The target is xanthine phosphoribosyltransferase from Oceanospirillales.

Target sequence: MAEAADHQGSYHQEMHISWEEFHRDARALAEMLKDREWKGMLAITRGGLGPATVLSRELDITHVDTICITSYDHQDQGELQLLKSISLEDGGEGWLVVDDLVDTGKTIQLVKEILPQAHVAALYAKPKGEDMADTYLTRVDQKCWVFFPWEE

Starting minibinder: SNSMSIRELIDSLSPPKKYKEELKKYFEKKGYDLDKKLNEKEIEKIYDIIDDLLEGKQEIHSRRIGQ

All structures and effects on binding described here are computed, and none has been measured.

The first design changes the binder by P15L/Y19M/D51L. Loop residue P15 rests on target Y11 and W145, Y19 in helix 2 also meets W145, and D51 in helix 3 hydrogen-bonds to target S10 and forms a salt bridge with K143. Predicted affinity decreases sharply, and no reliable complex emerges. Leucine cannot replace the polar bonds of D51, but any of the three changes could be responsible.

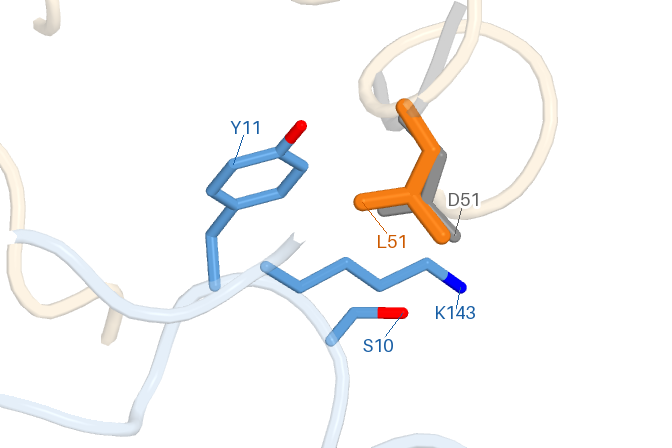
D51L overlaid on the earlier pose near target S10, Y11 and K143, with the old side chain gray, the new one orange and target residues blue. Only one of the repeated predictions is pictured each time, with dashes for its possible hydrogen bonds; the discussion ignores those that don't recur across predictions.

Next comes E22L/I65A. In helix 2, E22 sits near the like charges of target D73 and D76, while loop residue I65 contacts target T70. The pair is predicted to be harmless but brings no gain, so it is not kept. L22 lies against D76, and A65 makes a backbone hydrogen bond with target S71. Neither original side chain appears essential.

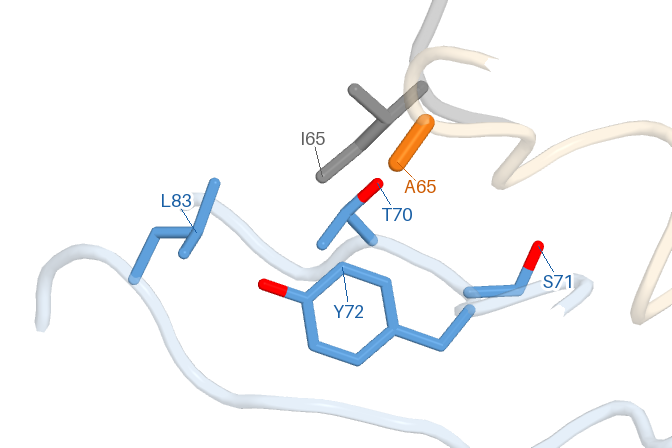
I65A with target T70, S71, Y72 and L83.

E55D shortens a binder loop residue that forms a salt bridge with target K128. Predicted affinity is essentially unchanged, and E55 stays. Aspartate keeps the bridge and adds hydrogen bonds to target Y11, suggesting that either acid can serve here.

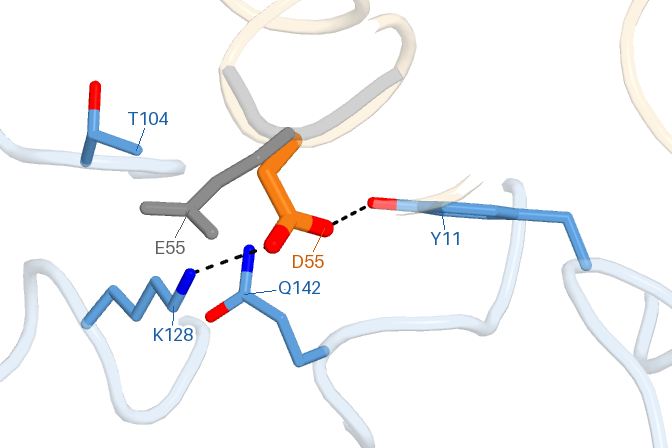
E55D with target Y11, T104, K128 and Q142.

E59R reverses a charge in helix 4, where E59 hydrogen-bonds to the target backbone from T104 to T107 and to both threonine side chains. The change is computed to be highly unfavorable, leaving the binder's placement uncertain. A loop's backbone NH groups can cradle a carboxylate, and positively charged arginine probably cannot take over that role.

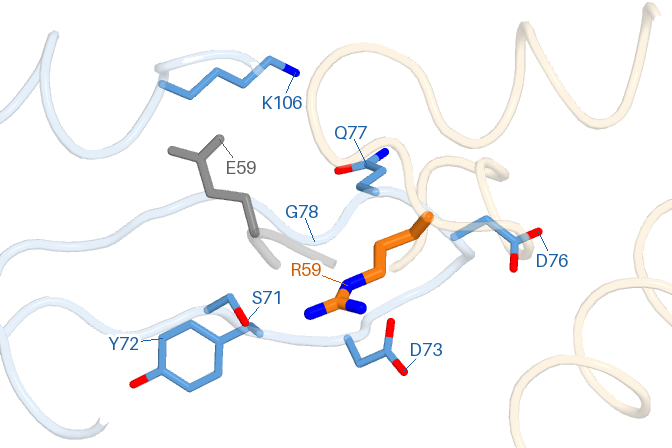
E59R overlaid on the earlier pose, with target S71, D73, D76 and K106 among the residues shown.

In S12K/K18G/D51R, the binder's S12 in helix 1 starts out hydrogen-bonded to target H12, while K18 in helix 2 and D51 form salt bridges with target D73 and K143. The combination is predicted to impair binding severely and yields no dependable structure. Removing both bridges and placing arginine near K143 are plausible costs, though their shares are unknown.

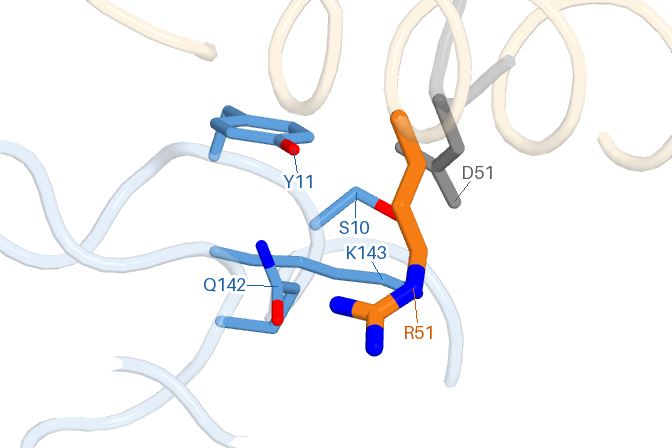
D51R overlaid on the earlier pose beside target S10, Y11, Q142 and K143.

S12T/L13H/I60V alters two neighbors that touch target H12, along with I60 in helix 4, which lies against target S71, G78 and L80. Predicted affinity decreases steeply. With no trustworthy model of the complex, it is unclear whether the changes around H12 or the shorter reach of valine matter more.

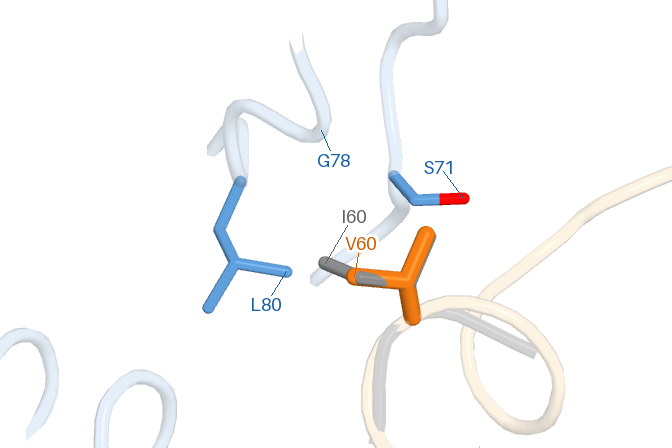
I60V with target S71, G78 and L80.

P15V replaces only the proline that rests on target Y11 and W145. Predicted affinity increases, making this the best design so far. Valine touches the same rings, and binder G56 and S62 gain backbone hydrogen bonds to target D103 and R46, although L13 loses its contact with H12. A compact branched side chain may fit the rings while letting the loop settle differently.

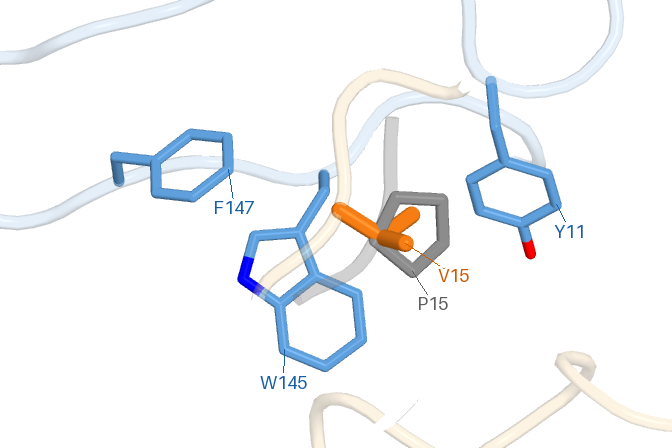
P15V with target Y11, W145 and F147.

S14D/Y47M/Q58Y is added to that design. Loop residue S14 bonds to the backbone of target Y11 and H12, and Y47 in helix 3 lies against target H7, S10 and H12. Q58 in helix 4 nestles among target L101, W145 and V146 and hydrogen-bonds to K126. The set is predicted to be very harmful, and no convincing complex forms in the model. Tyrosine may be too bulky at 58, but the other changes could also contribute.

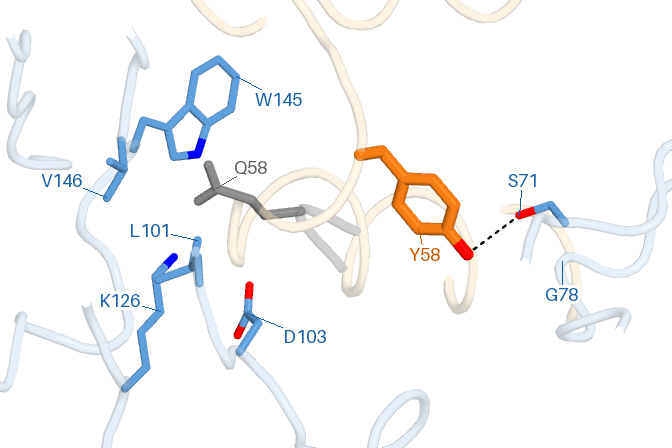
Q58Y with target residues including L101, D103, K126, W145 and V146.

E44D/Q58N shortens both E44, a helix 3 residue that only grazes target H7, and the glutamine beside target K126. Together they are predicted to improve binding, and both are carried forward. D44 makes fuller contact with H7, while N58 preserves the hydrogen bonds to target D103, K126 and V146 and now leans against K126. The shorter side chains may fit more snugly, though neither can be credited alone.

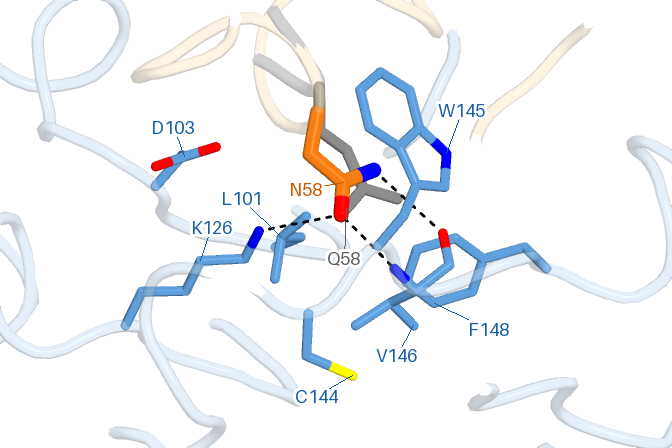
Q58N with target residues including L101, D103, K126, W145 and V146.

E22D/L54I changes the acid near target D73 and a helix 3 leucine that touches target Y11. This design is computed to be unfavorable and is set aside. D22 has no stable target contact, I54 reaches both Y11 and W145, and binder E59 loses some packing against target T107. These shifts do not clearly explain the decline.

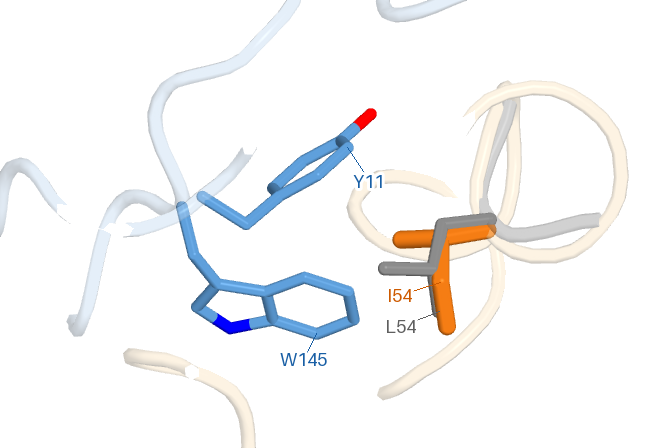
L54I with target Y11 and W145.

K29M/Y47W/R64N involves K29 in helix 2, which has no lasting target contact, Y47, which hydrogen-bonds to target H12, and loop residue R64, which forms a salt bridge with target D73. Predicted affinity decreases. M29 remains out of contact, W47 keeps the packing but loses the hydrogen bond, and N64 gives up the bridge. Either polar loss could account for the result.

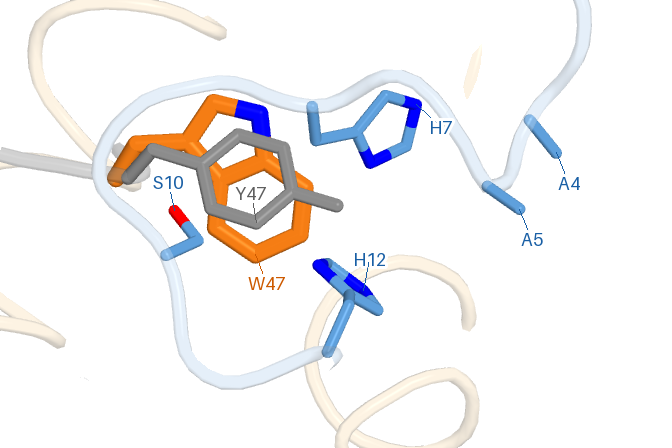
Y47W with target A4, A5, H7, S10 and H12.

With P16A/I43R/Y47F, the changes fall on a loop proline resting on target W145 and F147, a helix 3 isoleucine brushing target H7, and the tyrosine bonded to H12. They are predicted to impair binding greatly, with no reliable placement of the binder. Phenylalanine lacks the hydroxyl and alanine offers less packing surface, but neither these effects nor that of the added arginine is isolated.

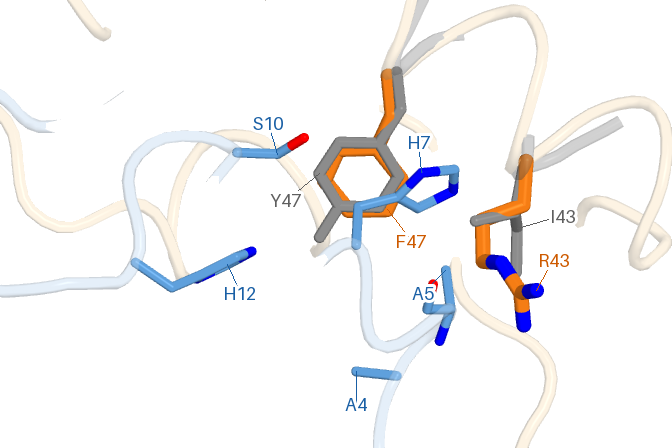
Y47F and I43R overlaid on the earlier pose near target A4, A5, H7, S10 and H12.

E59V puts a nonpolar residue in place of the glutamate bonded to the target's D103–T107 stretch. It is predicted to be highly harmful, and the modelled complex is uncertain. Like arginine, valine cannot accept hydrogen bonds through its side chain, which suggests that this site depends on the carboxylate.

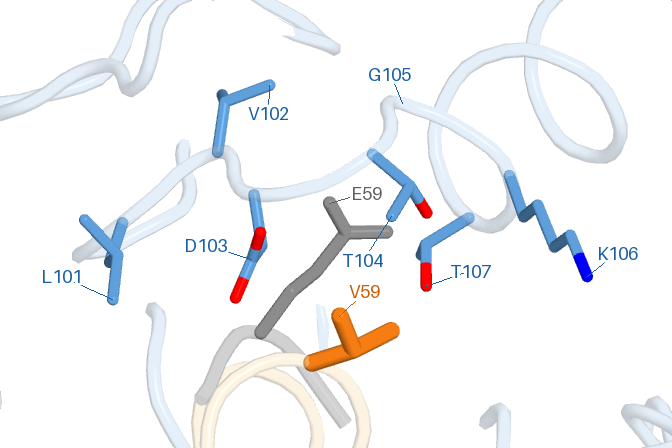
E59V beside the target stretch from L101 to T107.

S14G/K57A/I65L follows. Binder S14 touches target H12 and shares a backbone hydrogen bond with Y11, K57 in helix 4 rests on target W145, and I65 now contacts target Y72. The combination is predicted to be helpful and becomes the best design so far. G14 retains the backbone bond, A57 still meets W145, and L65 only skims target R46 and S71. Binder I43 and D51 gain packing against the target's H7–Y11 segment, so trimming side chains may let helix 3 seat better, although individual contributions are unknown.

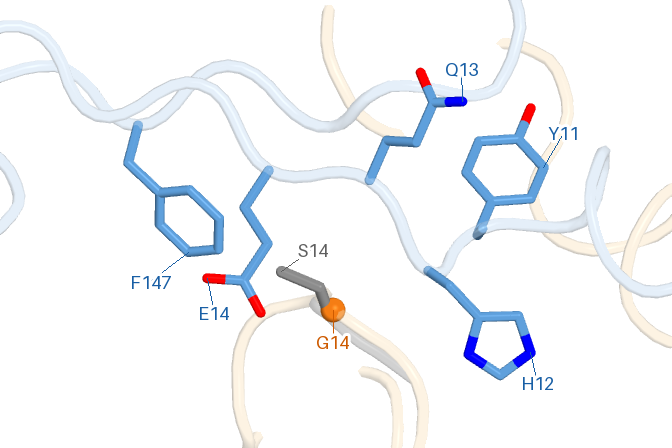
S14G with target Y11, H12, Q13, E14 and F147.

V15F enlarges the binder residue lying against target Y11 and W145. Predicted affinity decreases substantially, so valine stays. Phenylalanine still touches both rings, but binder S12 loses its backbone bond to target H12, and D51 loses its packing on Y11. Extra bulk probably displaces neighboring contacts, which would also fit the earlier design containing P15L.

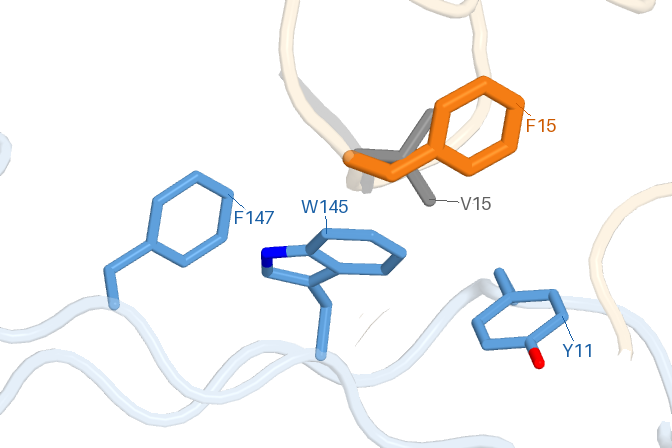
V15F with target Y11, W145 and F147.

E55D/R63E combines the shorter acid opposite target K128 with a charge reversal in helix 4, where R63 lies along target I69 and T70 and forms a salt bridge with D99. The pair is computed to be strongly unfavorable. D55 keeps its bridge but sits near the like charge of target D103, E63 has no persistent contact, and binder S62 and R64 lose their backbone bonds to target R46. Since E55D alone was predicted to be harmless in an earlier background, R63E is the likelier cause.

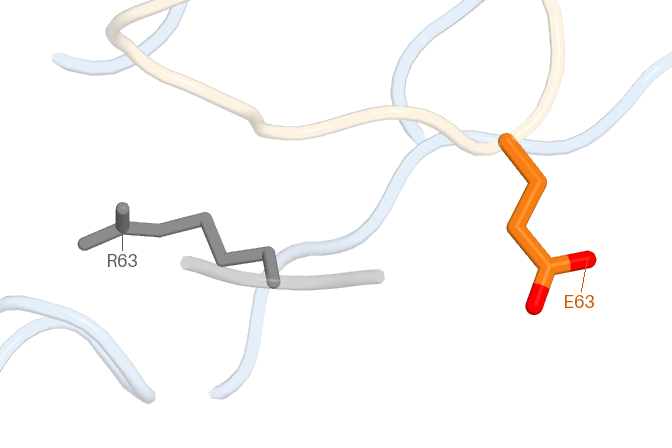
R63E, with the old binder overlaid on the new pose and no target residue close enough to draw.

The best design overall carries S14G/P15V/E44D/K57A/Q58N/I65L, and its predicted affinity is far higher than that of the start.

Final sequence: SNSMSIRELIDSLGVPKKYKEELKKYFEKKGYDLDKKLNEKEIDKIYDIIDDLLEGANEIHSRRLGQ

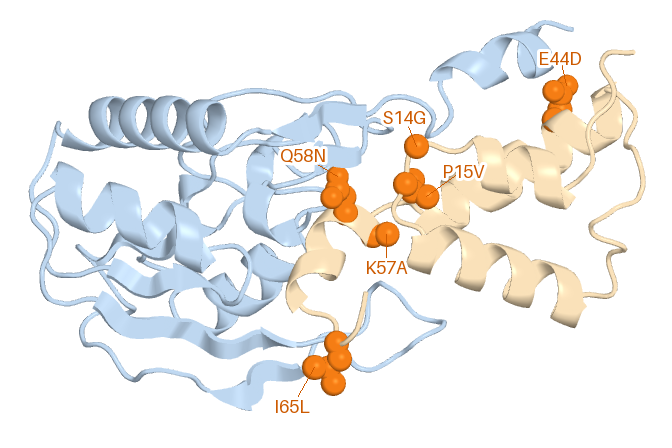
The final complex, with the target pale blue, the binder pale orange and side chains that differ from the start shown as orange spheres.

For this target, the predictions most clearly favor glutamate at binder position 59, facing the target's D103–T107 backbone, and a compact residue such as valine at 15, against target Y11 and W145. They also support arginine at 63 opposite target D99 and an acid at 55 opposite K128. Evidence from combined changes points to a small amide at 58 near target K126, aspartate at 51 near K143, tyrosine at 47 against H12, and room for small residues at 14 and 57. The predictions argue against bulky side chains at 15 and probably 58, against arginine or valine at 59, and against reversing the charges that pair with the target.